Target, the sulfurtransferase TusA from Rhodobacterales: MDSVETIDATGLLCPLPVLKLRKRLKSLAPGDCIEMLADDPAAIVDVPHFCTEAGHELLAATEKSGVQVYIVRKAVADIPTP

Starting binder, a nanobody (VHH): QVQLQESGGGLVQAGGSLRLSCKASGIIISDVAMTWYRQAPGKERELVALIFSGGGTTTVDSVKGRFTISRDNVQNTVYLEMNNLKPEDTAVYYCNAVVKSRREQYWGQGTQVTVSS

This is the structural model for those sequences.
Amino acid sequence: MDSVETIDATGLLCPLPVLKLRKRLKSLAPGDCIEMLADDPAAIVDVPHFCTEAGHELLAATEKSGVQVYIVRKAVADIPTP
Amino acid sequence: QVQLQESGGGLVQAGGSLRLSCKASGIIISDVAMTWYRQAPGKERELVALIFSGGGTTTVDSVKGRFTISRDNVQNTVYLEMNNLKPEDTAVYYCNAVVKSRREQYWGQGTQVTVSS
């Protein structure tokens, strides 16, 4: 069984999905992965933007029937979290 | 009425290059985020690259260093330059526009890219 943690942010409007993602990533070790579900079209922009700004890797972003699935890997470098 | 029209797909040998275009009408591409997605047979549609309204870009890990998204705001056209193509890049590529303030997105019809080994 893959041990990737999942955040269910469906039903939430931006900025809430990214805020939940950011909070959870703060508690993960560098190199750890997390999965997030969302359905606000704005998250399609906000999640990649957050990853770029925070230095996290966006490994995958898929979409099926209006539900988005993001796989994010926490940065392995010493980048301070805000 | 928003319309996105992709072009530039085709058959290419592994290691080759293609440039996809997405001509937009009914929106100004510099006001929104523009993305490229792809969908291989039997797989979910996946994000490939995004260009933000401000001009910054991001690409997913699997194509980083090989694919570049860009745009021409005068021609209202978004591009995806694909280099060092691999058979696993074979998919239908879709252009997408995200209008955050309206919580809306718009899709093109897709263009087929086939990479032979």
């Amino acid at each position: 069984m893959d041990s990737v943690e999942t955040i269910d942010a469906t039903g939430l409007l931006c900025p809430l999905p990214v805020l939940k993602l950011r909070k959870r990533l703060k508690s993960l070790a560098p190199g750890d992965c997390i999965e997030m579900l969302a359905d606000d079209p704005a998250a399609i922009v906000d999640v990649p933007h957050f990853c770029t700004e925070a230095g996290h890797e966006l490994l995958a972003a898929t979409e099926k029937s209006g539900v988005q699935v993001y796989i994010v890997r926490k940065a392995v470098a010493d980048i301070p979290t805000p | 009425q928003v319309q996105l029209q992709e072009s530039g797909g085709g058959l290419v040998q592994a290691g080759g290059s293609l440039r996809l275009s997405c001509k937009a009408s009914g929106i100004i591409i510099s006001d929104v985020a523009m993305t490229w997605y792809r969908q291989a047979p039997g797989k979910e549609r996946e994000l490939v690259a995004l260009i933000f309204s401000g001009g910054g870009t991001t690409t997913v890990d699997s194509v980083k260093g090989r694919f570049t998204i860009s745009r021409d705001n005068v021609q209202n056209t978004v591009y995806l330059e694909m280099n060092n193509l691999k058979p696993e890049d074979t998919a239908v590529y879709y252009c997408n526009a995200v209008v955050k303030s309206r919580r809306e997105q718009y899709w093109g019809q897709g263009t087929q890219v086939t990479v032979s080994s």

The site on TusA includes a helical stretch (P41, A42, I44, V45, D46, P48, H49, T52), strand residues between E57 and K64, and the loop residues L13, C14 and D40. Both chains are numbered sequentially, not by an antibody scheme.

All structures and binding outcomes here come from computation, not measurement. Each candidate makes one change to the incumbent, the best design so far.

## Candidate 1: D31S

What does D31S, in CDR1, do to the starting design?

Prediction: Binding is essentially unchanged. Neither aspartate nor serine keeps a steady hold on the target, so the charge removed probably has little bearing on the interface. The starting design remains the incumbent.

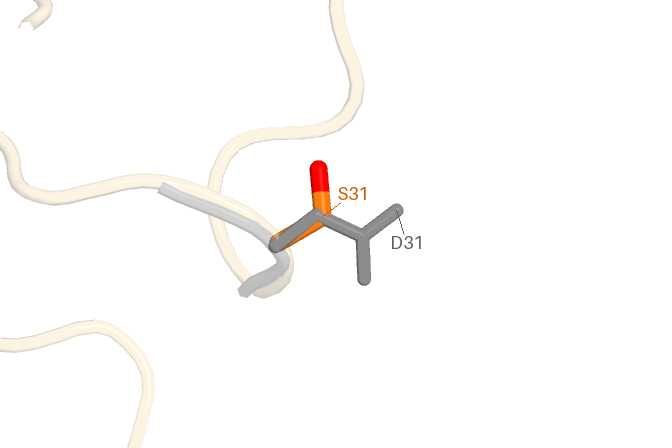
D31S, with no target residue near enough to draw; close-ups show the old side chain in gray, the new in orange and target residues in blue. Each close-up shows one of several predicted models, with close polar atoms joined by dashes; the text goes by what most predictions agree on, which may be fewer bonds.

## Candidate 2: L50V

How does the shorter side chain of L50V fare in CDR2?

Prediction: The effect is positive. Leucine only grazes the target's I44, V45 and P48, whereas valine rests against P48. The binder's T58 also gains contact with P48 and a hydrogen bond to target T52, and the binder's V60 meets target L58. The smaller residue may let this face sit closer. L50V is carried forward.

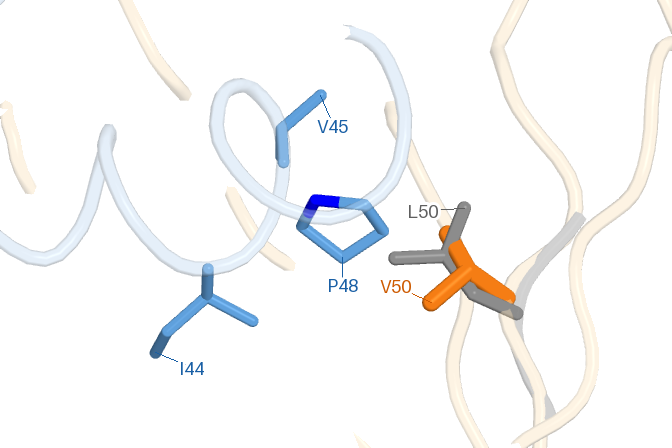
L50V with target residues I44, V45 and P48.

## Candidate 3: T35S

What follows when T35S removes a methyl group in CDR1?

Prediction: The change is predicted to weaken binding. Threonine brushes the target's I44, and serine has no stable contact. The binder's T58 loses target P48, while its V60 and D61 lose their contact and backbone hydrogen bond, respectively, with target L58. The methyl may help seat the wider surface, so T35 stays.

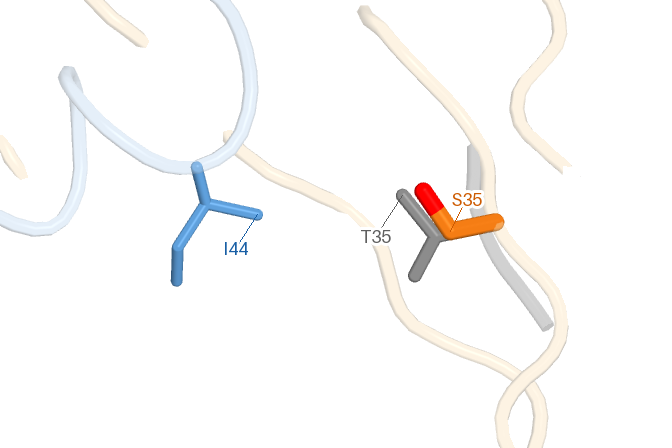
T35S with target residue I44.

## Candidate 4: R103L

What happens when R103L puts leucine into CDR3?

Prediction: The effect is strongly negative. Arginine lies against the target's L13 and D40, forms a salt bridge with D40 and hydrogen-bonds to the backbone of C14. Leucine can make neither polar interaction and only skims D40 and P41, which likely explains the loss. The incumbent stands.

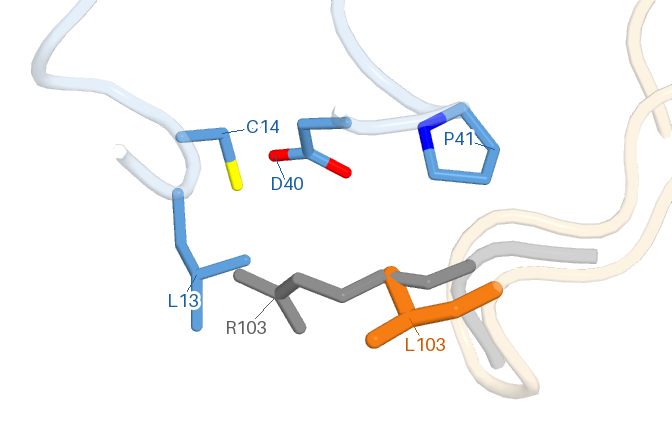
R103L with target residues L13, C14, D40 and P41.

## Candidate 5: R103W

And what of an aromatic residue there, R103W?

Prediction: Binding is expected to be much weaker. The variant cannot be placed on the target with confidence, so its contacts are unknown. Tryptophan lacks the charge that pairs arginine with target D40, and its rigid bulk may also fit poorly. R103 is kept.

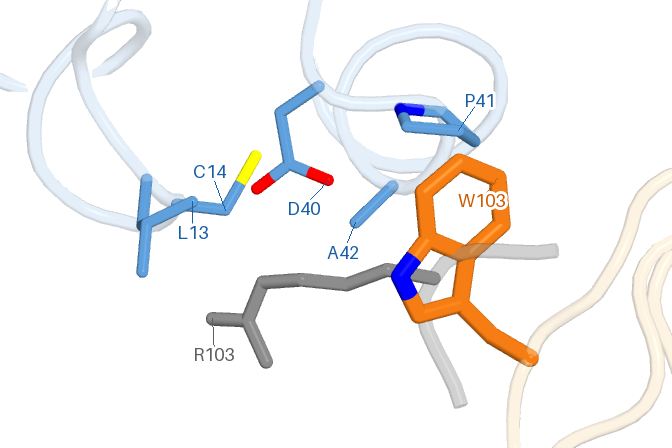
R103W laid onto the earlier design's pose, with target residues L13, C14, D40, P41 and A42.

## Candidate 6: V50T

How does V50T, similar in shape but more polar, compare in CDR2?

Prediction: The effect is negative. Valine sits against the target's P48, while threonine makes no lasting contact. A hydroxyl is probably a poorer partner than a methyl for proline's nonpolar ring. The incumbent keeps V50.

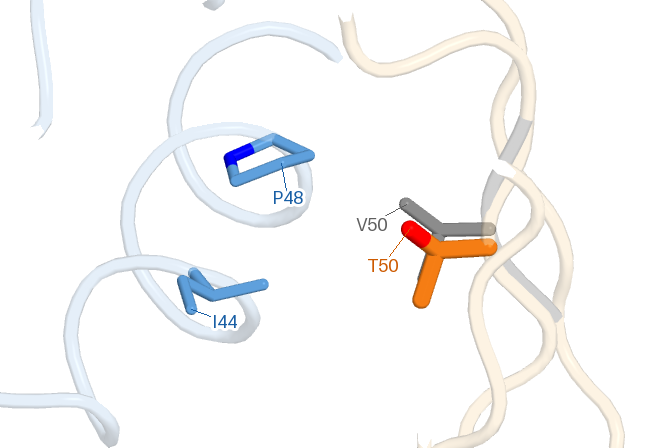
V50T with target residues I44 and P48.

## Candidate 7: Q105R

What does a positive charge in CDR3, through Q105R, do?

Prediction: This change is predicted to strengthen binding. Glutamine makes only glancing contact with the target's I44. Arginine lies along P41 and I44 and forms a salt bridge with E63, so its long stem and charged tip both appear useful. The incumbent now carries L50V and Q105R.

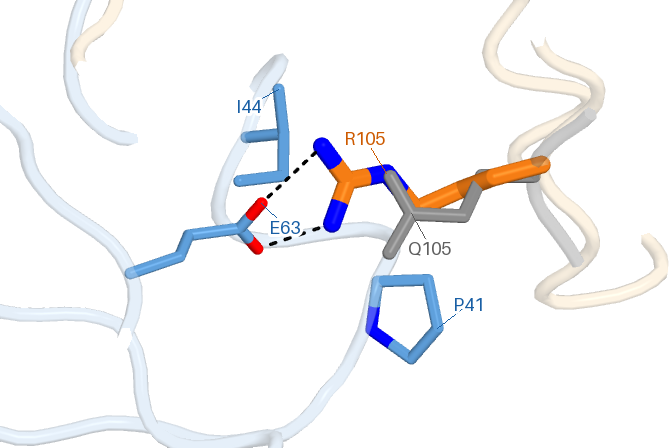
Q105R with target residues P41, I44 and E63.

## Candidate 8: V50L

What if V50L returns the original leucine to CDR2?

Prediction: Binding stays about level. Leucine again only grazes the target's I44, V45 and P48. The binder's T58 loses target P48 and T52, and its V60 loses target L58. These losses do not explain the tie, though valine's advantage may be smaller with R105 present. V50 remains.

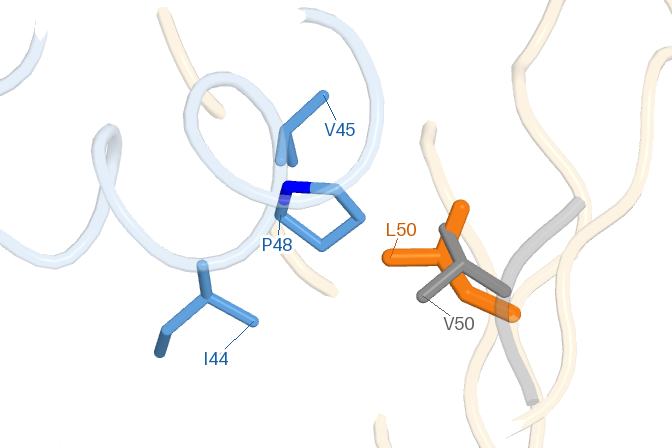
V50L with target residues I44, V45 and P48.

## Candidate 9: T59S

How does T59S, in CDR2, compare with the incumbent?

Prediction: The effect is neutral. The binder's threonine has a faint contact with target L58, and serine has nothing steady. That contact seems to contribute little, and the change is not adopted.

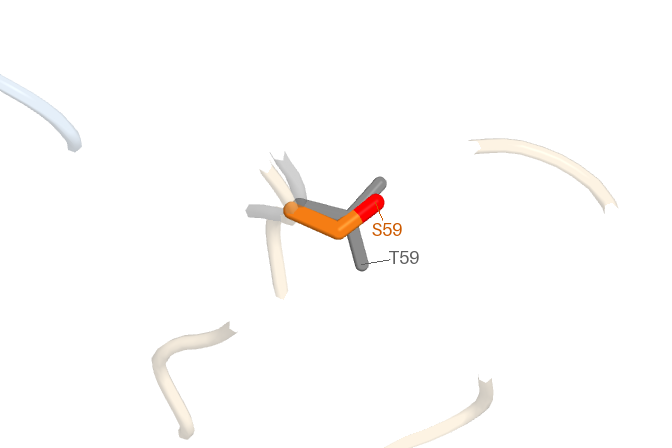
T59S, with no target residue near enough to draw.

## Candidate 10: R105D

What comes of reversing a CDR3 charge with R105D?

Prediction: The change is predicted to weaken binding greatly. Aspartate hardly reaches the target's P41 and I44, and it cannot form arginine's salt bridge with E63, which it may even repel. The binder's Y37 gains contact with I44, but its R103 loses P41. The incumbent holds.

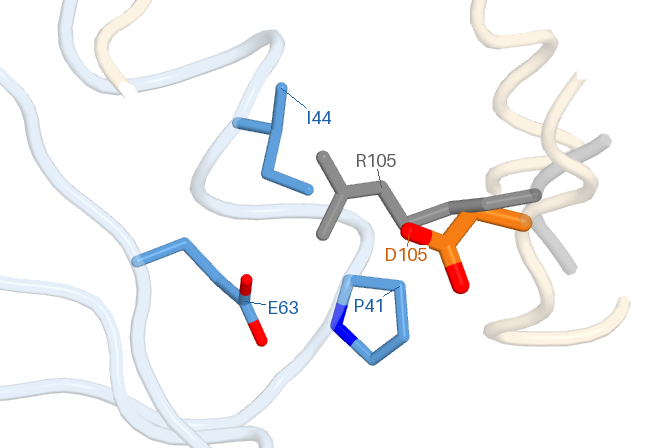
R105D with target residues P41, I44 and E63.

## Candidate 11: F52T

What happens when F52T removes an aromatic ring from CDR2?

Prediction: There is no appreciable difference. Phenylalanine covers the target's V45, P48 and H49, while threonine just brushes V45. Target I44 loses the binder's R105 but gains its Y37 and L47. Either these shifts compensate or the ring contributes less than its coverage suggests. F52 stays in the incumbent.

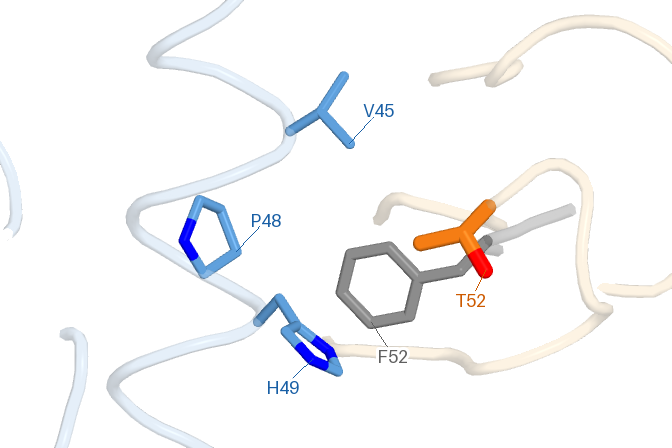
F52T with target residues V45, P48 and H49.

## Candidate 12: R103K

How does R103K, one basic residue for another, fare in CDR3?

Prediction: The effect is negative. Lysine keeps the salt bridge with target D40 but lacks the close fit that arginine now has against L13, D40 and P41. Target I44 also exchanges the binder's R105 for Y37. The penalty is milder than with leucine or tryptophan, suggesting that charge matters and arginine's broad, flat tip adds more. R103 is retained.

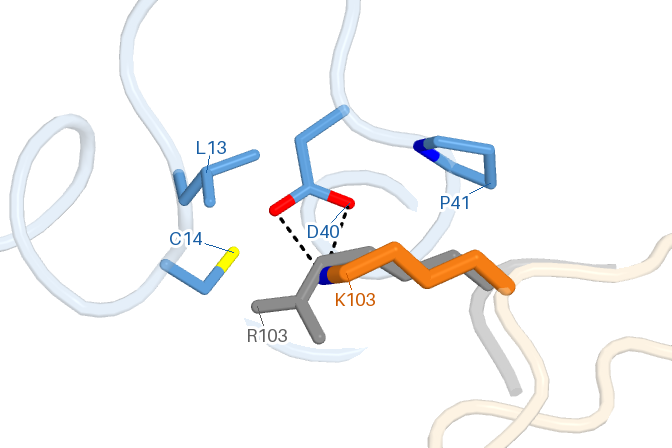
R103K with target residues L13, C14, D40 and P41.

## Candidate 13: V98G

What is the result of V98G, which removes a CDR3 side chain?

Prediction: Much weaker binding is expected. Valine makes a nonpolar contact with the target's V45, and the glycine variant yields no reliable bound arrangement. Glycine may leave a gap, loosen CDR3, or both. The incumbent keeps V98.

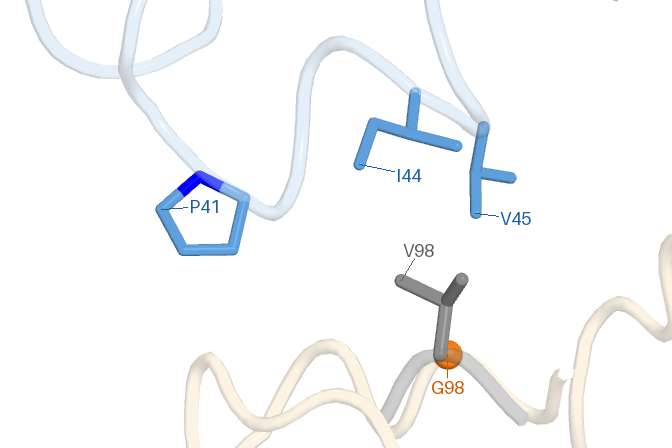
V98G with target residues P41, I44 and V45.

## Candidate 14: R105P

How does proline behave in CDR3, as R105P?

Prediction: The effect is sharply negative. Proline still meets the target's P41 but gives up I44 and the salt bridge with E63. The binder's Y37 and L47 pick up I44, while its R103 loses P41. The missing charge and reach are likely causes, perhaps along with backbone strain. R105 stays.

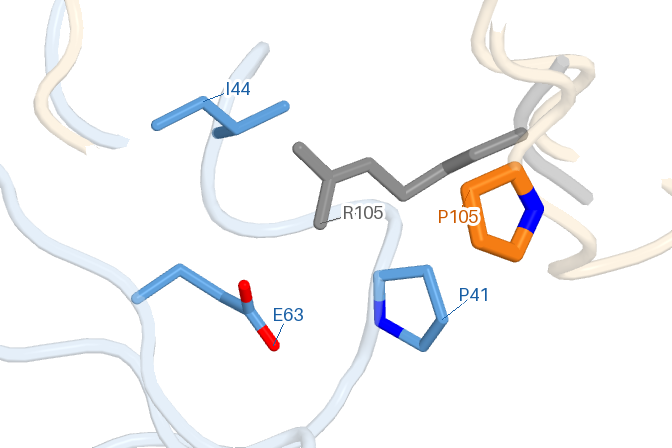
R105P with target residues P41, I44 and E63.

## Candidate 15: F52E

What does an acidic residue do in CDR2, as F52E?

Prediction: The effect is positive. Glutamate gives up phenylalanine's contact with target P48, keeps V45 and H49, and adds a hydrogen bond to H49. Since threonine only matched the ring, the gain plausibly comes from a polar group long enough to reach the histidine. F52E joins L50V and Q105R in the incumbent.

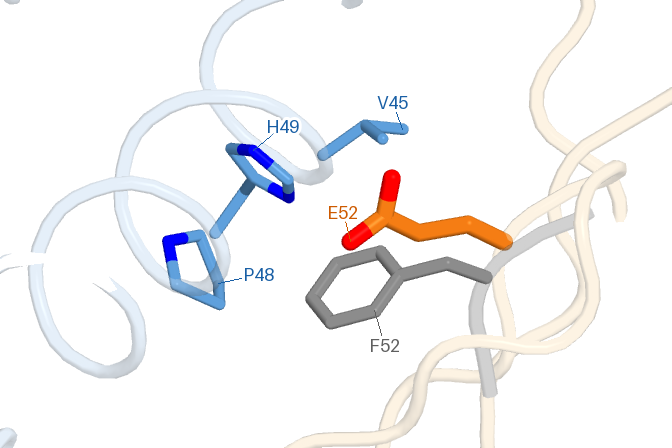
F52E with target residues V45, P48 and H49.

## Candidate 16: R105H

Where does R105H, in CDR3, leave the design?

Prediction: The change is predicted to weaken binding. Histidine is shorter and mostly uncharged, and it keeps none of arginine's contacts with the target's P41, I44 and E63. The binder's Y37, L47 and V98 close in on I44, apparently without making up the difference. The incumbent is unchanged.

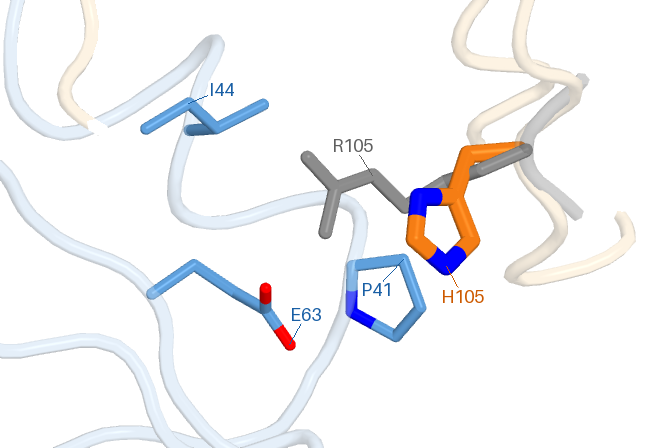
R105H with target residues P41, I44 and E63.

## Candidate 17: R103L

How does R103L fare in CDR3 with E52 and R105 in place?

Prediction: The effect is again strongly negative. Leucine makes only marginal contact with target D40, losing the salt bridge and arginine's fit against L13 and P41. The gains elsewhere do not seem to lessen the need for R103, which stays.

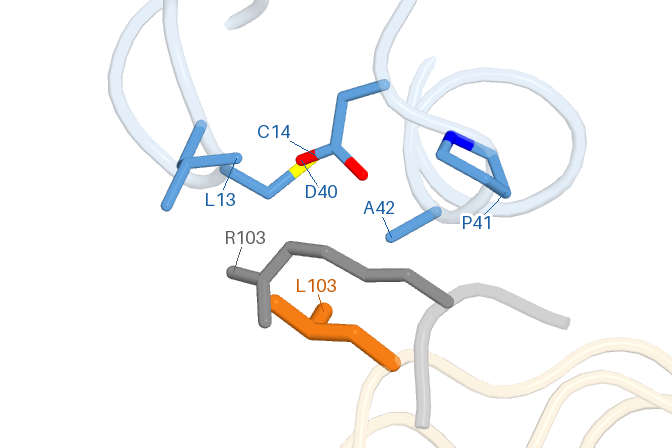
R103L with target residues L13, C14, D40, P41 and A42.

## Candidate 18: R103F

What does phenylalanine do at that position, as R103F?

Prediction: A large loss of binding is expected. The ring lies against the target's L13, D40 and P41, as arginine does, but forms no salt bridge. The binder's T58 also loses a hydrogen bond to the backbone of target P48. Covering this surface without pairing with D40's charge appears insufficient, and the incumbent remains.

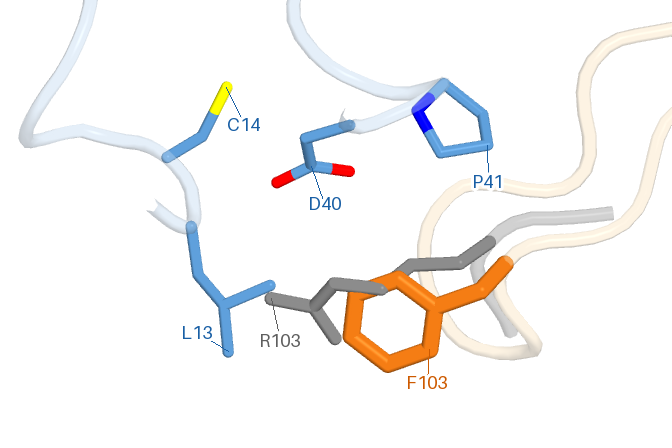
R103F with target residues L13, D40, P41 and C14.

## The resulting design

The best design overall combines L50V, F52E and Q105R. It is predicted to bind far better than the start, with a confidently modelled interface.

Its sequence: QVQLQESGGGLVQAGGSLRLSCKASGIIISDVAMTWYRQAPGKERELVAVIESGGGTTTVDSVKGRFTISRDNVQNTVYLEMNNLKPEDTAVYYCNAVVKSRRERYWGQGTQVTVSS

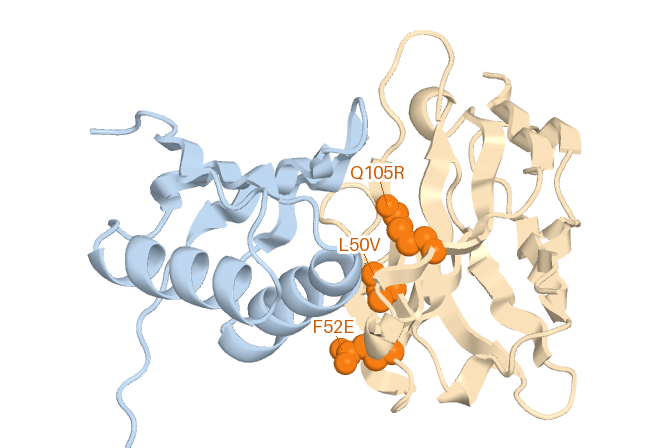
The whole final complex, with the target in pale blue, the binder in pale orange and side chains that differ from the start as orange spheres.

## What this target wants

The predictions favor long, positively charged side chains in CDR3. The binder's R103 pairs with target D40 and its R105 with target E63, each also lying against nonpolar surface. Every replacement tried for either arginine is predicted to weaken binding, including lysine at 103.

Along the target's helix, the predictions favor valine at binder position 98 against V45, and a nonpolar residue at 50 near P48, though valine's edge over leucine depends on the background. They also favor glutamate at 52, hydrogen-bonded to H49, and threonine over serine at 35. Serine at binder positions 31 and 59 makes little predicted difference.

Other modelled contacts go untested. The binder's K100 and E44 form salt bridges with target D46 and K64, and the backbones of its R45, L47 and D61 hydrogen-bond along the target's strands.

The predictions argue against uncharged residues at binder position 103, aspartate, proline or histidine at 105, glycine at 98 and threonine at 50.